# Mutations at the interface of a minibinder with Flavobacterium immunity protein 26

A leucine in a surface loop sits at the middle of the binding site on the target, immunity protein 26 of a Flavobacterium polymorphic toxin system. The site also takes in a methionine-bearing loop, a tryptophan and the charged face of a helix. The binder is a helical protein of 87 residues. All structures and binding changes described here are computational predictions, not experimental observations.

Target sequence: MNFEVLDIRRVDTTGNFKLNEDYILSYDHSDGWSERLLSLGIYIDLIFECKINIRFYTRNRDQFEKQFECEIPSEIKNIISEIVNLDLLTLKYHYADIFMEDMSSQHYVINHSGKSHNIGIGTLLKSPQPENPSEKLFFTLIELFEKWREKIYQECSR

Starting binder: MTKEEKEDIKESKKVLKAALLIQLDLRFKIRDSDYSEEIKQEANADLDEIADTVAELYAQVKQEGPGHLPKVRAFLAAVKAYAARYN

Computed backbone of the complex, before any changes:
Amino acid sequence: MNFEVLDIRRVDTTGNFKLNEDYILSYDHSDGWSERLLSLGIYIDLIFECKINIRFYTRNRDQFEKQFECEIPSEIKNIISEIVNLDLLTLKYHYADIFMEDMSSQHYVINHSGKSHNIGIGTLLKSPQPENPSEKLFFTLIELFEKWREKIYQECSR
Amino acid sequence: MTKEEKEDIKESKKVLKAALLIQLDLRFKIRDSDYSEEIKQEANADLDEIADTVAELYAQVKQEGPGHLPKVRAFLAAVKAYAARYN
Repeated sequence: MNFEVLDIRRVDTTGNFKLNEDYILSYDHSDGWSERLLSLGIYIDLIFECKINIRFYTRNRDQFEKQFECEIPSEIKNIISEIVNLDLLTLKYHYADIFMEDMSSQHYVINHSGKSHNIGIGTLLKSPQPENPSEKLFFTLIELFEKWREKIYQECSR
Repeated sequence: MTKEEKEDIKESKKVLKAALLIQLDLRFKIRDSDYSEEIKQEANADLDEIADTVAELYAQVKQEGPGHLPKVRAFLAAVKAYAARYN
């Protein structure tokens, strides 16, 4: 399977990502200094079909890129369905406790009401505490995506 | 700056990253566990203290540069020992 990420998500003139109107959510993990995973993109459309782009190293330091479709974990699907009914403006543009060099980061883009909401995740020192209902769902979603990313990596690097 | 001093700084940051990742992994393990709420609260307070120490040591390495590697390694060893309680 081959797809172009630029057909799904582009940087607009203000430096923010705009997600194609046929998609509800994009997740992008950029790894820091790693001998394992380089990057992972997860792109979920309005009918909950999921496209994945992963780049990783083997033990021999060869780079591989794979693209495929997969099933969305039901817990993630349920939270995405709920979060689009909430006020996403109460989410911050960025969540980070500290800057540490070579740490991984994640970026979420969520389409809602004709607008692409961009949320970046930097280095967190502890589990973030939600201050509103949107954060409660979104912080749960972050944790589920982290578990899903590791599962995807383990399956692809087997 | 000497080669040894540069390596001290580089390794110090790497060790602190490892300590932070251990702390975060343990935090998720405890949250998903069958431990009592009292134990979870005590563990989370301990993990918050570890996280604060990571931040303090990282700032110290950035501001002061080399010389902190032995202390940072001792801290990682303590974090590993703490995490062993929950295997």

In the starting model, binder L20 in helix 1 and A51 in helix 2 rest against that leucine, target L125, while binder Q23 hydrogen-bonds to its backbone. Binder K17 and Y58 engage the methionine loop, which spans target I98 to M103. Binder K13, R31 and D52 form salt bridges with target E101, E143 and K126, respectively.

## The leucine loop

L20V is predicted to strengthen binding greatly. The binder's leucine leans on target L125, and the shorter, branched valine meets both L125 and M100. Nearby, binder R27 gains a hydrogen bond to the L125 backbone, L21 reaches target M103, and F28 shifts from target E143 to E146, although binder K13 and Y58 lose their links to E101. The smaller side chain may let helix 1 settle more favorably against the loop. This variant becomes the best design so far.

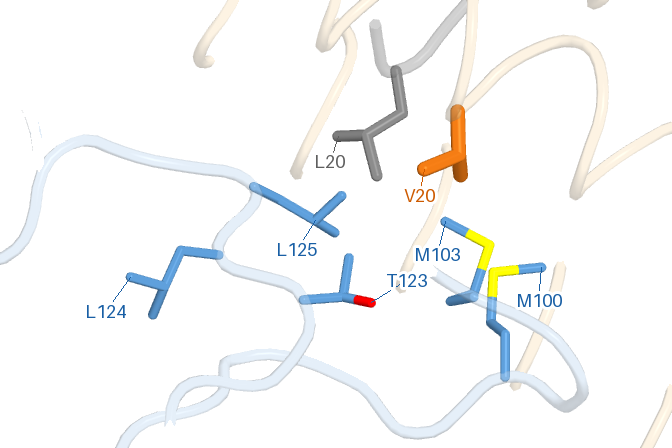
L20V with target M100, M103 and T123 to L125, showing the old side chain in gray, the new one in orange and target residues in blue. These views use one predicted model apiece and draw its polar contacts as dashes; the description keeps to bonds found in a majority of the models.

In the D48N/D52Y variant, the modelled interaction with the target is much weaker. Both helix 2 aspartates originally face target K126, with D48 touching it and D52 forming a salt bridge. After mutation, the binder cannot be placed reliably. Removing negative charge beside a lysine is a plausible cause, but the two mutations are not separated, and neither is kept.

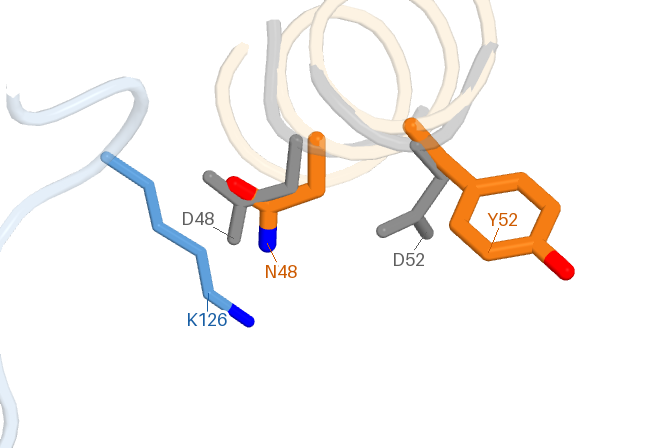
D48N/D52Y beside target K126.

## The binder's helical face

The predicted effect of F28R/S36D on binding, judged against the best design so far, is neutral. Binder F28, in helix 1, lies across target E146, K147 and E150, whereas arginine touches only E146. Position 36, in a binder loop, makes no lasting target contact as either residue. The ring's broader coverage appears dispensable in this setting, and the variant is not adopted.

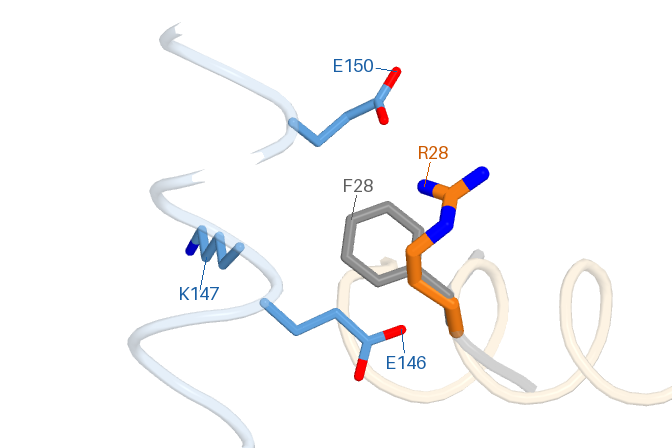
F28R with target E146, K147 and E150.

The binder is next changed by L24Y, and computed binding is impaired. L24, in helix 1, only grazes target M103 and T123 to L125, while tyrosine rests on L124 and hydrogen-bonds to its backbone. The salt bridge from binder K13 to E101 returns, and V20 reaches target M103. However, binder L21 loses M103, F28 loses E150, and Y58 loses its hydrogen bond to the target F99 backbone. The larger ring may win its local contacts at the expense of the wider fit, so L24 stays.

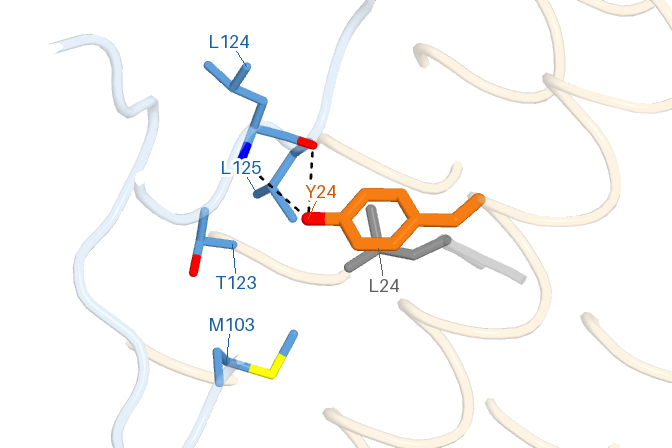
L24Y with target M103, T123, L124 and L125.

F28K is expected to leave binding about unchanged. Lysine gives up the ring's contacts with target E146, K147 and E150 without forming stable replacements, and binder R31 now lies near the like charge of target K147. The contacts do not explain why this costs so little. The best design so far retains F28.

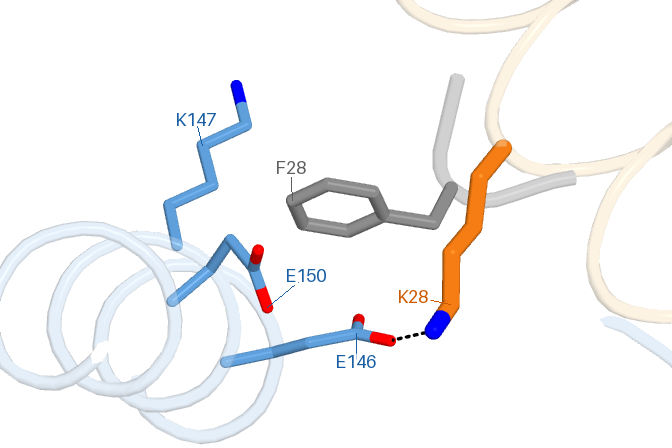
F28K with target E146, K147 and E150.

## Between the leucine and methionine loops

In the L16F/A51V variant, the predicted interaction is greatly weakened. Binder L16, in helix 1, originally just brushes target M100, while A51 sits against L125 and K126. Both replacements are larger, and no dependable bound arrangement emerges. Crowding is a reasonable inference, though either mutation could be responsible. Both are discarded.

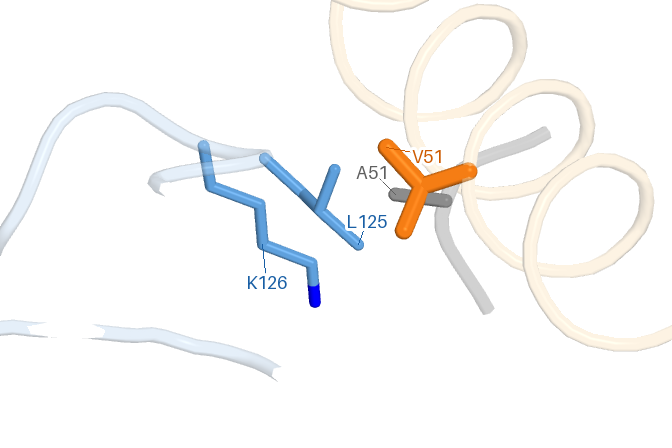
A51V beside target L125 and K126.

The computed effect of D25R/Y58W on binding is an improvement, making this the best design so far. Position 25, in helix 1, has no persistent target contact before or after. In helix 2, tryptophan preserves the tyrosine's packing against target I98 and M100 and its hydrogen bond to the F99 backbone. Binder K17 moves its backbone hydrogen bond from target D102 to E101, and V20 gains M103, while L21 loses M103 and F28 loses E150. The larger indole may cover the nonpolar patch better, but a contribution from the charge reversal at position 25 cannot be excluded.

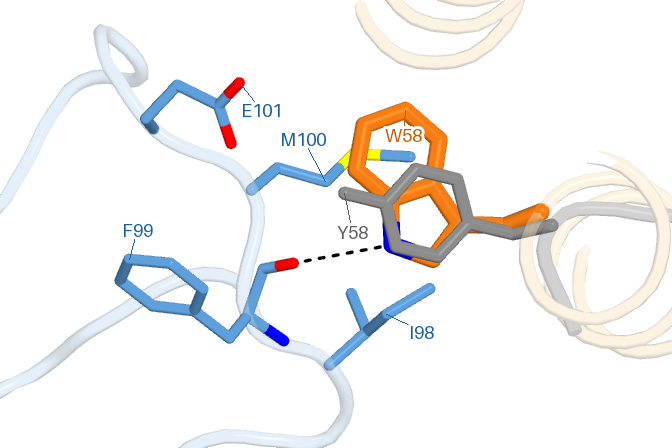
Y58W with target I98, F99, M100 and E101.

Changing the binder by F28R/W58Y impairs predicted binding. Arginine keeps contact with target E146 but not K147, and tyrosine has the same partners as tryptophan. Binder R31 loses its salt bridge to target E143, and K17 returns to the D102 backbone. Because F28R is tolerated in the earlier pairing, the result suggests that W58 matters, without isolating it. F28 and W58 remain.

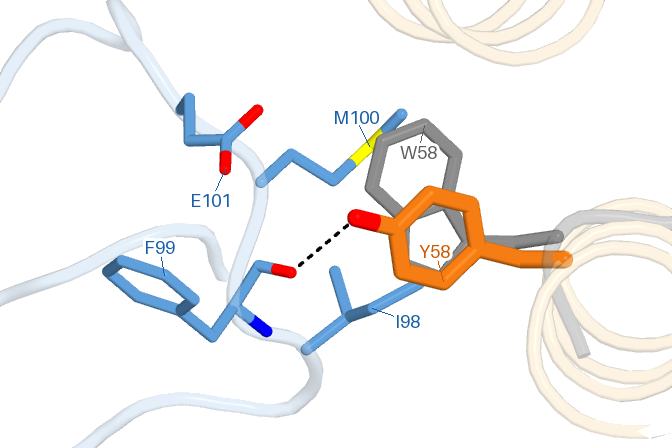
W58Y with target I98, F99, M100 and E101.

Q23L/V54H is predicted to weaken binding sharply. Binder Q23 hydrogen-bonds to the backbone of target L125, and V54, in helix 2, nestles against the same residue. The variant yields no trustworthy model of the complex. A leucine side chain cannot supply that hydrogen bond, and histidine brings a larger, polar ring to a nonpolar contact, so either could disturb the fit. Neither is carried forward.

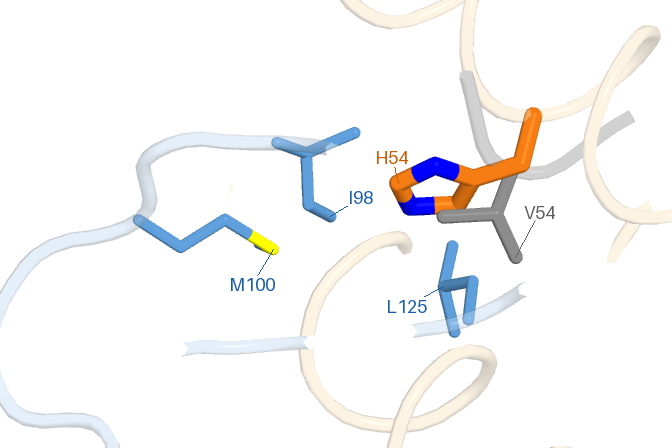
V54H with target I98, M100 and L125.

## Helix 1 and the surrounding target surface

In the L21K variant, the modelled interaction is strengthened. Binder L21 has no stable target contact at this stage, whereas lysine lies against target W33, and binder F28 regains target E150. Lysine can lay its hydrocarbon stem along an indole ring and bring its positive charge near the aromatic face, which may account for the gain. K21 joins V20, R25 and W58 in the best design so far.

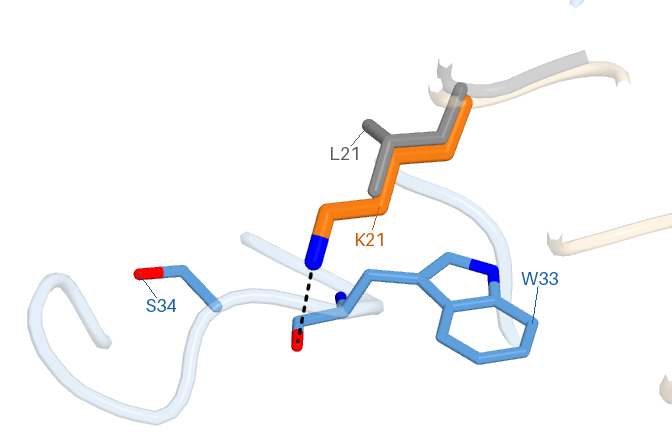
L21K beside target W33 and S34.

The effect of the reversion V20L on predicted binding is a large reduction. Valine touches target M100, M103 and L125, while leucine misses M103. Binder R27 trades its hydrogen bond to the L125 backbone for contact with K126, and F28 loses target E146 and K147. The restored salt bridge between binder K13 and target E101 evidently does not compensate. Together with L20V, this suggests that side-chain shape here governs how helix 1 is seated, and valine is retained.

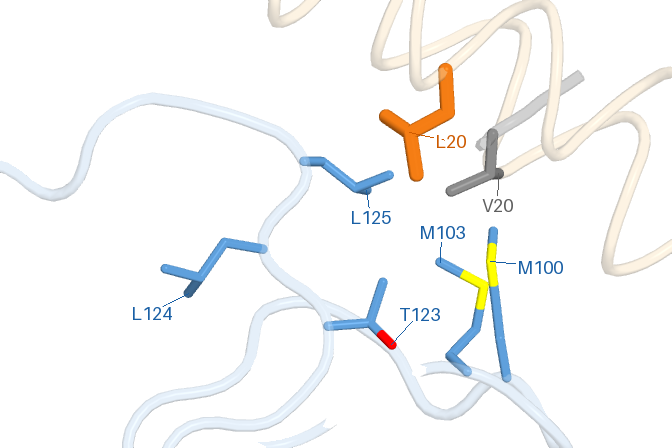
V20L with target M100, M103, T123, L124 and L125.

When the binder is changed by F28Y, computed binding is impaired. Tyrosine keeps the contact with target E146 but loses K147 and E150. Lost packing alone is an incomplete explanation, since lysine sheds those contacts without a clear penalty in an earlier design. The hydroxyl may be awkward to accommodate on a rigid ring, or the intervening mutations may make this position more sensitive. The mutation is dropped.

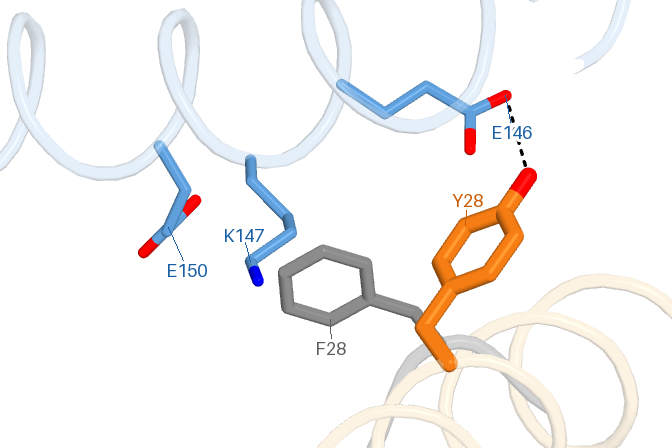
F28Y with target E146, K147 and E150.

K14H is predicted to leave binding essentially as it is. Binder K14, in helix 1, has no sustained target contact, while histidine touches target W33. This added contact with the tryptophan brings no evident benefit, and the best design so far keeps K14.

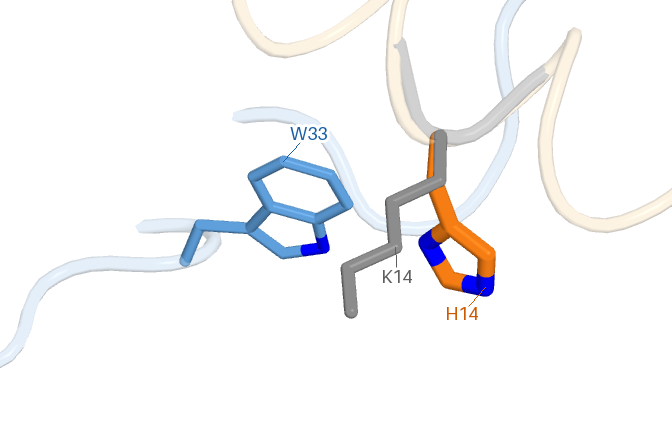
K14H beside target W33.

## The flanks of the site

In the A43V/W58Y variant, the computed interaction is far weaker. Position 43, in helix 2, does not engage the target as alanine or valine. Y58 still covers target I98 and M100 but lacks the hydrogen bond to F99. Across the interface, binder F28 loses target K147 and E150, and R31 loses its salt bridge with E146. The result again fits a preference for W58, although valine, a poorer helix former than alanine, could also disturb the binder itself. Both mutations are rejected.

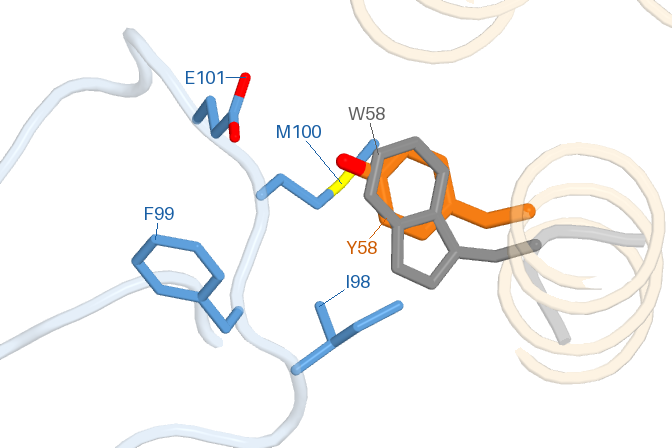
W58Y, from A43V/W58Y, with target I98, F99, M100 and E101.

Judged against the best design so far, the predicted effect of R27N/R31Y is a large reduction in binding. In helix 1, the short asparagine loses R27's hydrogen bond to the target L125 backbone. Tyrosine keeps R31's contact with target E143 and adds a hydrogen bond to it, but forfeits the salt bridge to E146. The reach and charge of the arginines probably suit this surface, though their separate contributions are unknown. Both arginines stay.

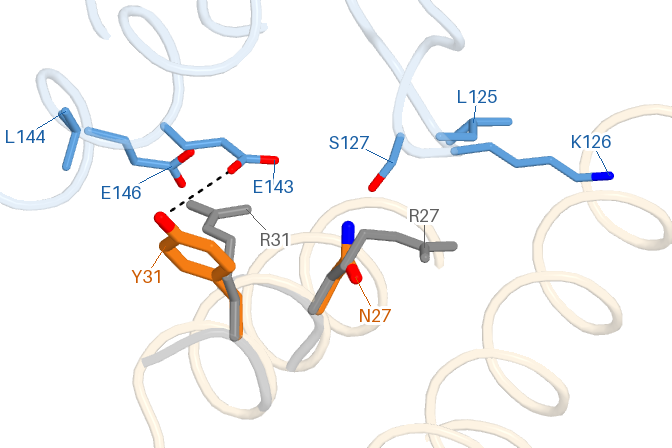
R27N/R31Y with target L125, K126, S127, E143, L144 and E146.

The binder is changed by K14Q, with no net effect on modelled binding. Neither lysine nor glutamine holds a contact with the target, which, along with the histidine result, suggests a tolerant position. The mutation is not taken up.

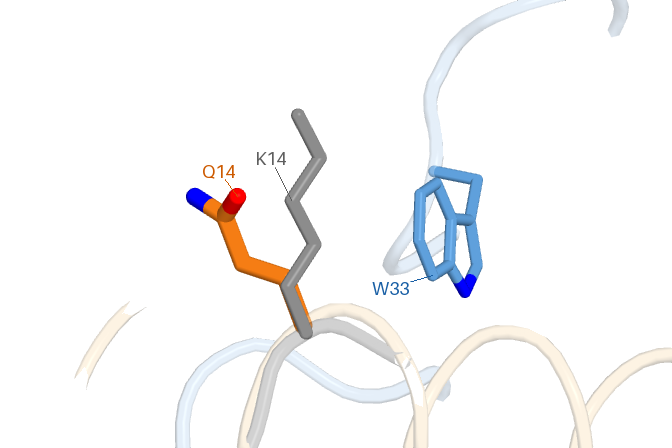
K14Q with target W33.

## The interface as a whole

The best design overall carries L20V/L21K/D25R/Y58W. It is predicted to bind far better than the starting binder, and its interface is modelled with confidence.

Final binder: MTKEEKEDIKESKKVLKAAVKIQLRLRFKIRDSDYSEEIKQEANADLDEIADTVAELWAQVKQEGPGHLPKVRAFLAAVKAYAARYN

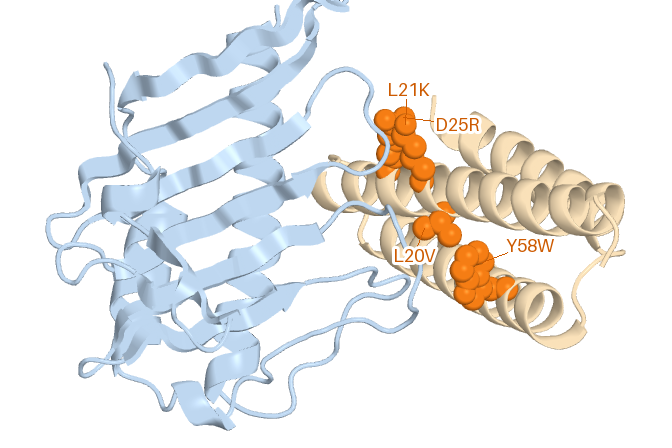
The final complex, with the target in pale blue, the binder in pale orange and side chains that differ from the start as orange spheres.

The predictions favor compact nonpolar side chains around target L125. The clearest case is binder V20, which also contacts M100 and M103 and outperforms leucine in both directions of the exchange. Binder A51 and V54 complete this packing, while the long polar side chains of Q23 and R27 hydrogen-bond to the L125 backbone.

Around this center, the models favor lysine at binder position 21 against target W33. They also support tryptophan at 58 over I98 and M100, aspartates at 48 and 52 beside K126, and arginine at 31 facing E143 and E146. The evidence for these last positions, as for 23, 27, 51 and 54, comes only from paired mutations. Binder K17 on the methionine loop and D32, paired with target K147, belong to the final interface but are untested. Position 14 accepts histidine or glutamine, and position 28 tolerates lysine or arginine in an earlier design.

The predictions argue against leucine at binder position 20 and tyrosine at 24 or 28. They also disfavor paired changes that add bulk beside target L125 and M100, or that remove the binder's partners for the L125 backbone and K126. A new local contact is not sufficient for better predicted binding, so each mutation is best judged by how the whole binder sits on the site.